# Minibinder mutations against an N-acetyltransferase

The target is an N-acetyltransferase from Anaerosacchariphilus polymeriproducens.

Target sequence: MIETERLLLHPLTGHQFWFLIRKTDRVVVGSADFKDIPNAAQEVEIGYGLGKKFEHNGYMTEVVQAMCDWAIEQENVLHIIAETETDGFASQRILQRCGFVEEKCGDTIWWRK

Starting binder: MLSRELVVRGRRYRVELADIRPAPRASEDRPDLESFTLRIVDADGEVLFQHSPRGRGASQFLEDLLDSPGPLNAERVVESLAEGARR

The predicted pose of the binder on its target:
């Protein structure tokens, strides 16, 4: 099971999708996923979401880091990628904190770690 | 769109999978995937939560979400995520 300082990532059985459970009170604060198995470049795309009341607590930074650490241990995964809107500054900062580097900038921004 | 209504603590919520469409596969020998947007919506139509995963089928994903065994089920997920909207 993937775990952070404050959260447990509980899988939806049969899917690459996890609910984010706060350890202190077992409240679900959000979810995260990997979009598919690794592509030909051995990359996996990460996705995530938080419930509105749980934003701005650092939860998503914890989750992204833990999922990246877990993913790089998996077979055929060399890199993690993510996509953000050009004006999605909060998400961009989260990815930067987790060691992602901007790789492409167009209609959206692609990040790679 | 697929959806299911839930009543949690006397309030209505809708769990919906919107914008369901085919997704590119990582390789030709993978099963077909779908992209969709998971939303939890309150009775006033406010989106309390959304996340856009991929899965082997939106219908199966919703069924698994609603019928998940053990301590984490759809009612508890909805209750947790909706509490921020009911200050």
């Amino acid at each position: 099971m993937i775990e952070t300082e404050r959260l447990l990532l509980h899988p939806l059985t049969g899917h690459q999708f996890w609910f984010l459970i706060r350890k202190t009170d077992r409240v679900v604060v959000g979810s995260a996923d990997f979009k598919d198995i690794p592509n030909a470049a051995q990359e996996v795309e990460i996705g995530y979401g938080l419930g509105k009341k749980f934003e701005h607590n650092g939860y998503m930074t914890e989750v992204v880091q833990a999922m990246c650490d877990w993913a790089i241990e998996q077979e055929n995964v060399l890199h993690i990628i993510a996509e953000t809107e050009t004006d999605g500054f909060a998400s961009q900062r989260i990815l930067q904190r987790c060691g992602f580097v901007e790789e492409k900038c167009g209609d959206t921004i692609w990040w790679r770690k | 769109m697929l959806s299911r209504e839930l009543v949690v603590r006397g309030r209505r919520y809708r769990v919906e999978l919107a914008d369901i469409r085919p997704a590119p596969r990582a390789s030709e020998d993978r099963p077909d995937l779908e992209s969709f947007t998971l939303r939890i919506v309150d009775a006033d139509g406010e989106v309390l939560f959304q996340h856009s995963p991929r899965g082997r089928g939106a219908s199966q994903f919703l069924e698994d979400l609603l019928d998940s065994p053990g301590p984490l089920n759809a009612e508890r997920v909805v209750e947790s995520l909706a509490e921020g909207a009911r200050r």

Every structure and outcome here is a computed prediction, and none is a laboratory measurement.

## The helices and the fourth strand

The first mutant changes binder Leu38 to Lys, Leu72 to Glu and Ser80 to Arg. The predicted effect on affinity is strongly detrimental relative to the starting design, which remains the reference. Originally, Leu38 rests on target Phe17, Leu72 on target His10, Phe19 and Ile21, and Ser80 on target Val27 and Val28. The mutant cannot be placed reliably, perhaps because three charges meet a largely nonpolar surface.

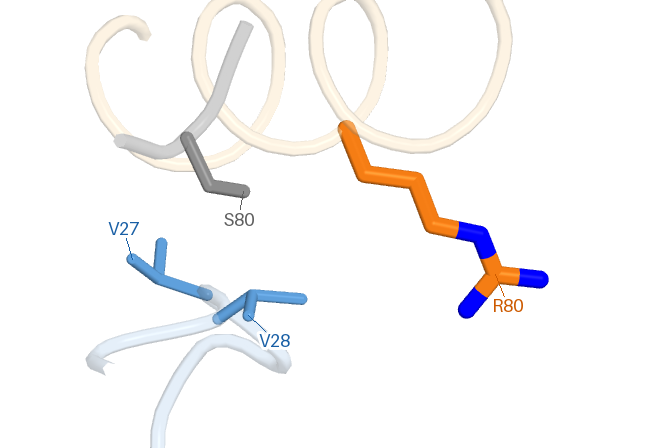
Ser80 to Arg, laid onto the earlier pose, with the old side chain gray, the new one orange and target Val27 and Val28 blue. Dashes in these pictures mark polar contacts in a single prediction; the discussion ignores those that don't recur across predictions.

Against the target, the mutant with Phe49 to Tyr and Phe61 to Arg is predicted to perform far worse than the reference. Tyr49 adds hydrogen bonds to target Ser31 and Gly49, but Arg61 leaves target His15 and Phe17, and the binder shifts. The new polar contacts may not repay the lost aromatic packing.

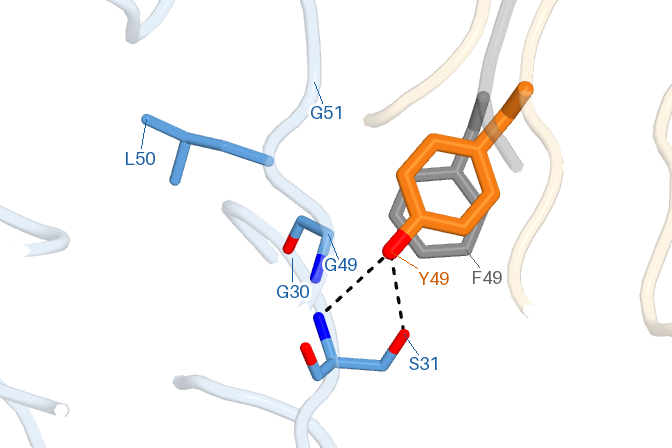
Phe49 to Tyr beside target Ser31, Gly49 and Leu50.

What His51 to Thr, Arg54 to Trp and Leu65 to Trp do together is reduce predicted binding. His51 hydrogen bonds to target Ser31, Asp33 and the Tyr48 backbone, whereas the shorter Thr keeps only the Ser31 bond. That loss plausibly outweighs the broader contacts of Trp54 around target Lys35. Trp65 stays on target Phe19.

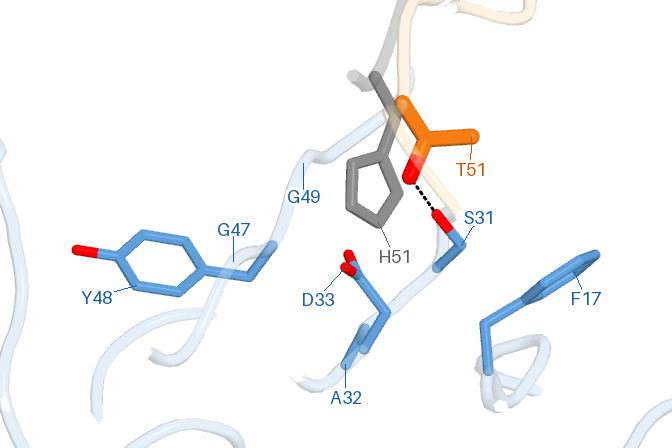
His51 to Thr among target Ser31, Asp33 and Tyr48.

The expected effect on affinity of Phe61 to Tyr with Val77 to Glu is severely detrimental. In the reference, Phe61 lies against target Leu12, His15 and Phe17, and Val77 against target Phe19 and Val28. No dependable pose emerges. Burying either the hydroxyl or the carboxylate could be costly.

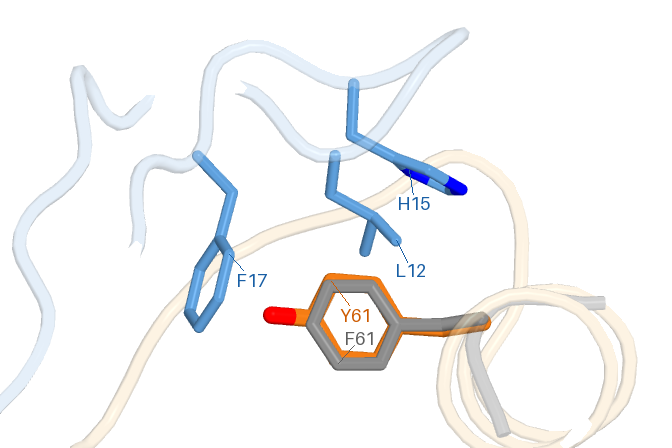
Phe61 to Tyr with target Leu12, His15 and Phe17.

## The loops and their neighbors

With Val47 to Asp, Arg54 to Trp and Leu65 to Asp, the binder is predicted to fare far worse than the reference. Position 47 only grazes target Lys52 either way, and Trp54 keeps contact with target Lys35. Asp65 gives up leucine's contact with target Phe19, a likely cost since a short acid covers an aromatic ring poorly.

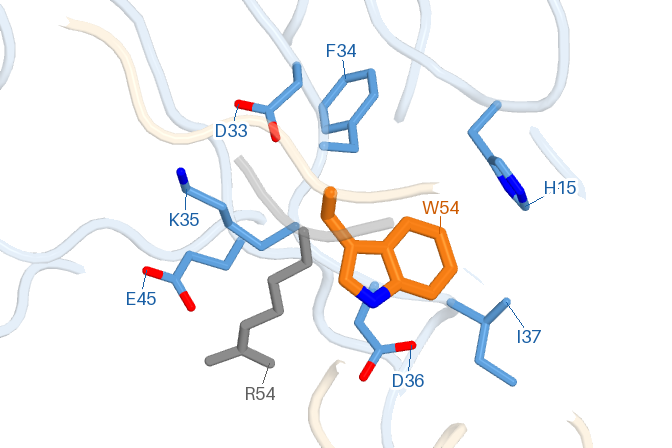
Arg54 to Trp near target Asp33, Lys35 and Asp36.

Glu46 to Arg, Phe49 to Leu and Arg54 to Ala basically leave predicted binding as it was, and are not kept. The Glu46 salt bridge to target Lys52 disappears, Leu49 touches only target Gly30, and Ala54 still meets target Lys35. Neither that salt bridge nor the ring at 49 appears essential in this combination.

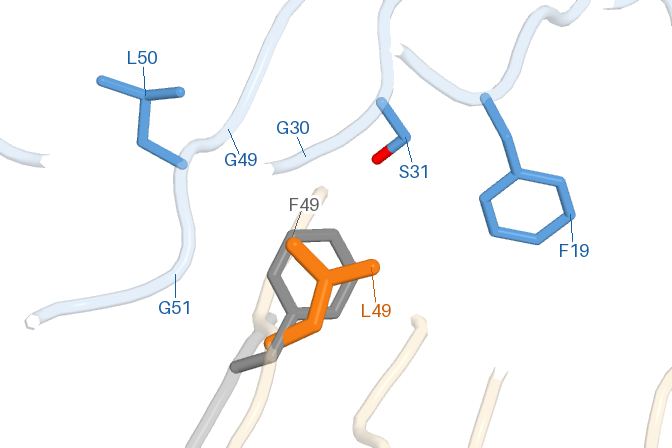
Phe49 to Leu beside target Gly30, Gly49 and Leu50.

For Arg25 to Ala, Leu38 to Met and Leu81 to Asp, the computed effect on affinity is strongly detrimental. Arg25 has little contact to lose, and Met38 reaches target Phe19 as well as Phe17. Asp81 abandons target Val29 and Phe54 and the binder moves, suggesting that this nonpolar patch disfavors a charge.

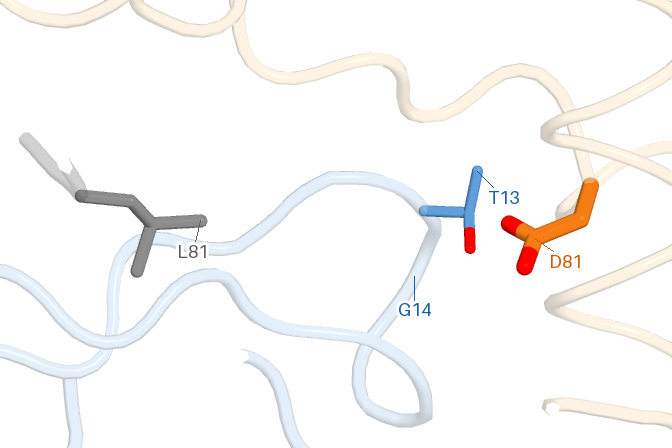
Leu81 to Asp, with the old binder laid onto the new pose and target Thr13 and Gly14 drawn.

Against the target, Leu72 to Val with Arg86 to Pro is predicted to outperform the reference. The smaller Val72 retains target His10, Phe19 and Ile21, while Pro86 settles on target Val27, where arginine has no steady partner. The added nonpolar contact may help, though neither mutation is tested alone. Both carry forward into the new reference.

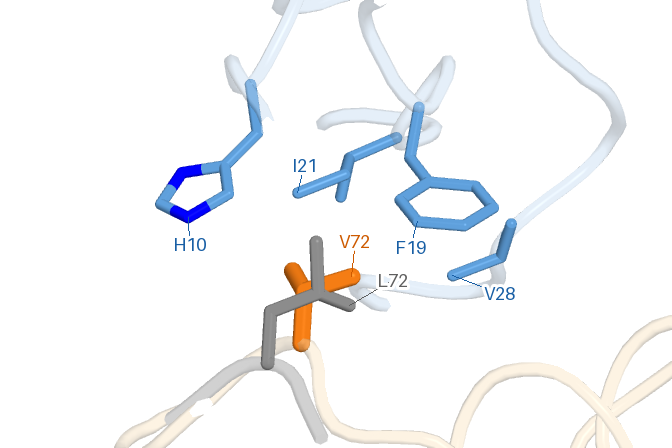
Leu72 to Val against target His10, Phe19 and Ile21.

What His51 to Asn and Arg76 to His do is boost predicted binding, and both join the reference. Asn51 packs less than histidine but preserves the hydrogen bonds to target Ser31, Asp33 and Tyr48, as its amide can both donate and accept. His76 bonds to the backbone of target Arg26, which Arg76 merely brushes. Binder Leu48 also gains a backbone hydrogen bond with target Lys52.

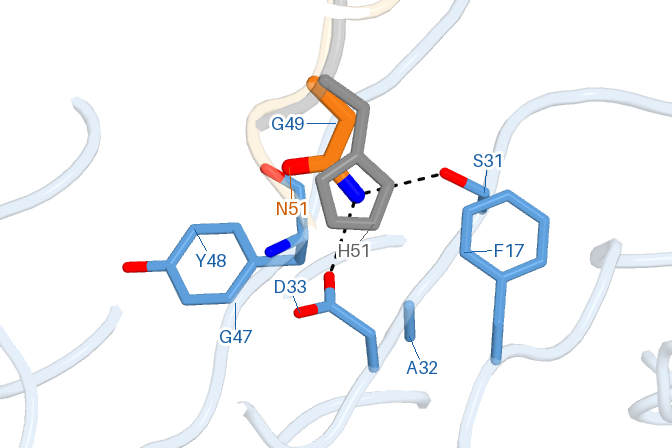
His51 to Asn among target Ser31, Asp33 and Tyr48.

The modelled effect on affinity of Phe49 to Ala, Leu81 to Val and Gly84 to Trp is detrimental. Phe49 covers target Gly30, Ser31 and Gly49 through Gly51, and Leu81 covers target Val29 and Phe54. Their smaller replacements hardly reach the target, and Trp84 finds no lasting contact, so lost packing is the likely cause.

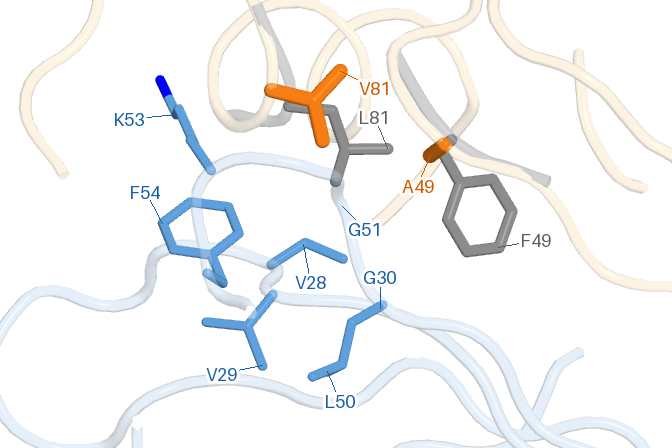
Phe49 to Ala and Leu81 to Val near target Val29, Leu50 and Phe54.

The mutant with Arg30 to Tyr, Ser35 to Ala and Ser68 to Ala is predicted to bind better than the reference, and replaces it. Tyr30 keeps target Ile37 but drops the salt bridge to target Asp36, which binder Arg56 takes over. Binder Ala26 also reaches target Asn39. Neither new alanine changes its contacts, so the loop rearrangement is a possible but unproven explanation.

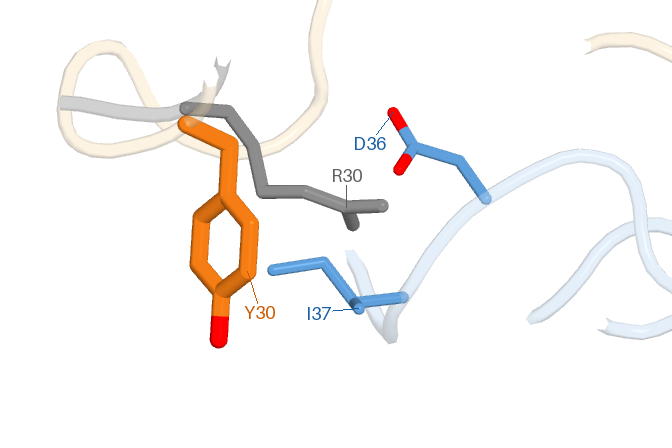
Arg30 to Tyr beside target Asp36 and Ile37.

## The nonpolar face over the target's strands

Together, Phe61 to Ser and Leu81 to Ala sharply reduce predicted binding. No trustworthy placement is found. Both mutations trim large nonpolar side chains, probably weakening the hold around target Phe17 and Phe54 at once.

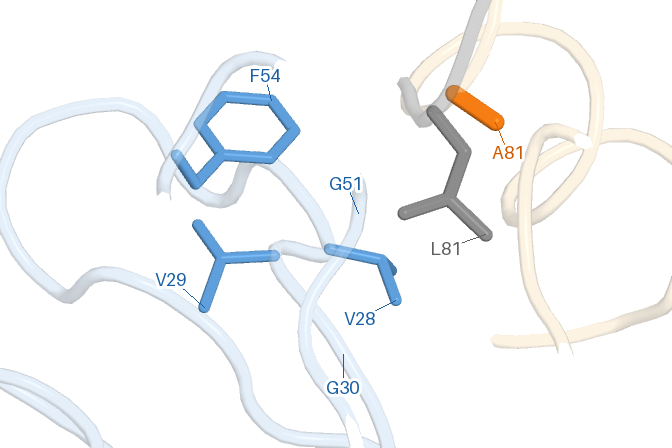
Leu81 to Ala with target Val29 and Phe54.

For Phe49 to Ile with Asp64 to Tyr, the expected effect on affinity is detrimental. Ile49 loses target Ser31 and Gly51, perhaps because its branched shape fits this glycine-rich surface less well. Tyr64 spreads over target Leu12, Thr13 and His15, but lacks aspartate's hydrogen bond to that histidine.

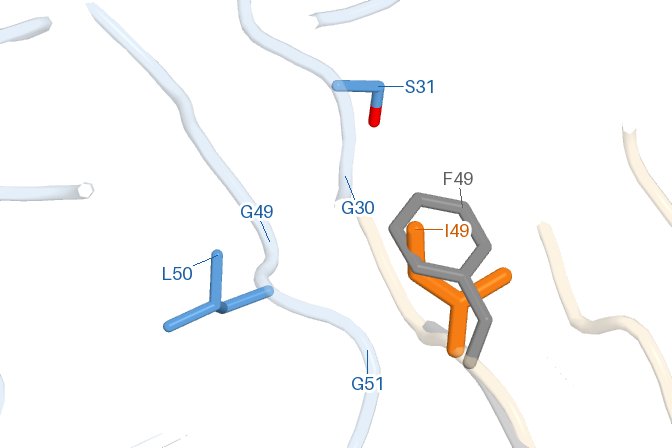
Phe49 to Ile beside target Gly30, Ser31 and Gly51.

Against the target, the mutant with Phe49 to Leu, Phe61 to Asn and Leu81 to Arg is predicted to do far worse than the reference. Its pose is uncertain. Since Leu49 is tolerated in an earlier mutant, suspicion falls on the polar replacements for the side chains covering target Phe17 and Phe54.

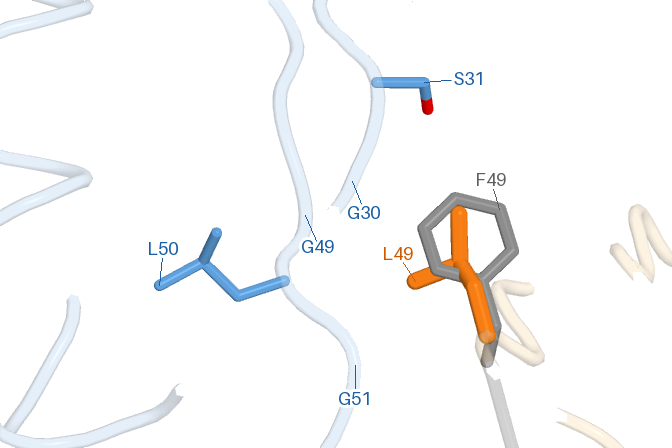
Phe49 to Leu with target Gly30, Ser31 and Leu50.

What Leu38 to Ala and Phe61 to Tyr do is greatly reduce modelled binding. Ala38 no longer reaches target Phe17, while Tyr61 keeps phenylalanine's partners. A gap at 38 is the visible explanation, but the added hydroxyl cannot be cleared, and binder Arg56 also loses its salt bridge.

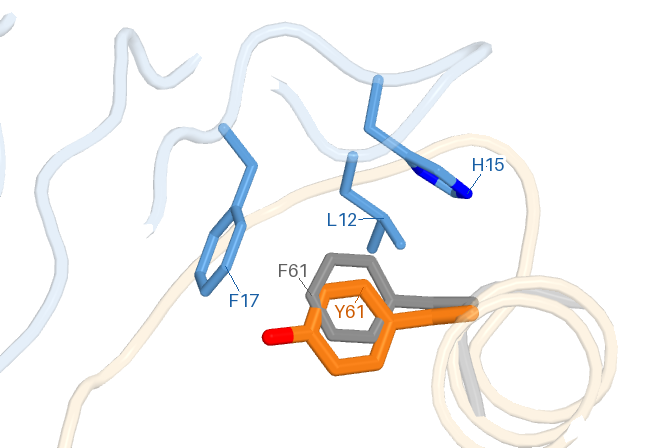
Phe61 to Tyr against target Leu12, His15 and Phe17.

The predicted effect on affinity of Leu38 to Ile with Leu81 to His is detrimental. Ile38 loses target Phe17 despite matching leucine in size, so shape may matter here. His81 stays on target Phe54 and bonds to the backbone of target Val28, but lets go of neighboring Val29.

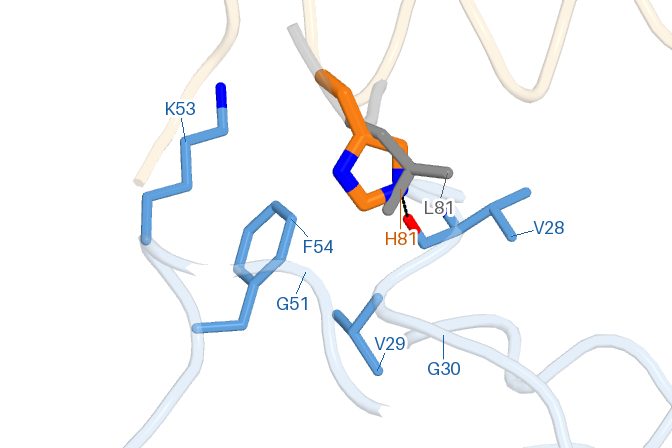
Leu81 to His near target Val28, Val29 and Phe54.

With Leu81 to Lys and Gly84 to Ser, the binder is expected to perform far worse than the reference. Neither new residue holds a steady contact, the pose changes, and binder Ala26 leaves the loop around target Ile37. As with Asp81, a charge seems ill suited to target Val29 and Phe54.

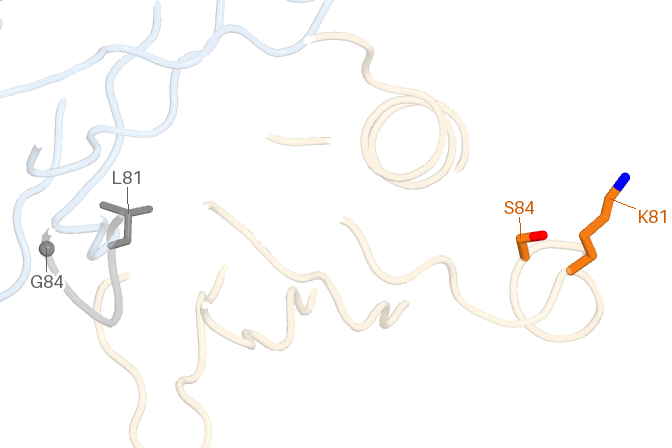
Leu81 to Lys and Gly84 to Ser, with the old binder laid onto the new pose.

Phe49 to Trp, Gln50 to Ile and Ser80 to Glu together cut predicted binding steeply. The larger ring at 49 trades target Gly49 through Gly51 for Phe19 and Val28, while position 50 remains marginal. Glu80 loses serine's packing on target Val27 and Val28 and its bond to the Val28 backbone. Either the displaced ring or the acid could be responsible.

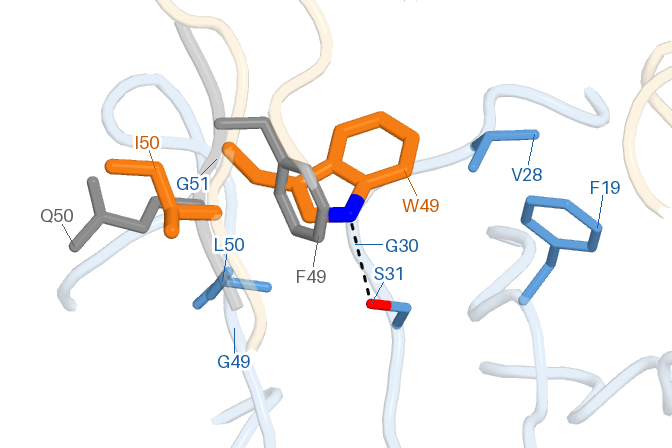
Phe49 to Trp and Gln50 to Ile near target Phe19, Val28, Ser31 and Gly49.

## The whole interface

The best design carries Arg30 to Tyr, Ser35 to Ala, His51 to Asn, Ser68 to Ala, Leu72 to Val, Arg76 to His and Arg86 to Pro. It is predicted to bind far better than the start, with a confidently modelled interface.

Final binder: MLSRELVVRGRRYRVELADIRPAPRASEDYPDLEAFTLRIVDADGEVLFQNSPRGRGASQFLEDLLDAPGPVNAEHVVESLAEGAPR

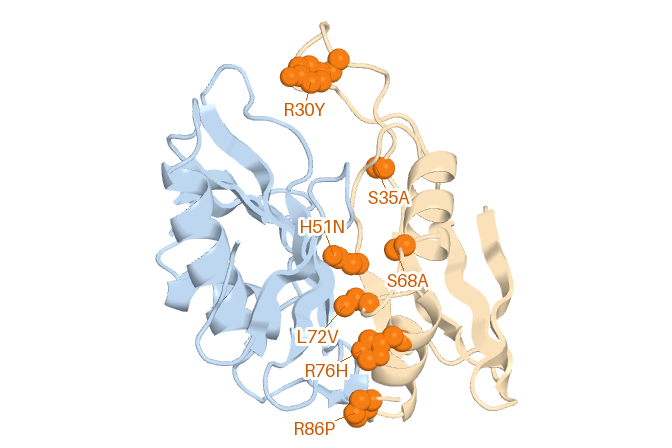
The final complex, with the target pale blue, the binder pale orange and side chains that differ from the start as orange spheres.

The predictions favor a nonpolar face built from binder Leu38 and Phe61 on target Phe17, binder Leu65, Val72 and Val77 on target Phe19, and binder Leu81 on target Val29 and Phe54. Binder position 49 suits Phe, which lies across the target's glycines, although Leu is tolerated in one combination. All mutations come in groups, so these preferences are inferences.

The favored polar residues have specific partners. Binder position 51 appears to need a side chain that bonds to target Ser31, Asp33 and Tyr48 together, as Asn and His do. Binder His76 and the small Ser80 engage the target's backbone, and binder Asp64 pairs with target His15. At the edges, the best design places Tyr30 on target Ile37 and Pro86 on target Val27.

The predictions disfavor charges on the nonpolar face or at binder position 80, and small replacements for the large packing residues. Every mutant that replaces binder Leu38, Phe61 or Leu81 fares worse, so the safer course is to keep those three and vary the surrounding loops.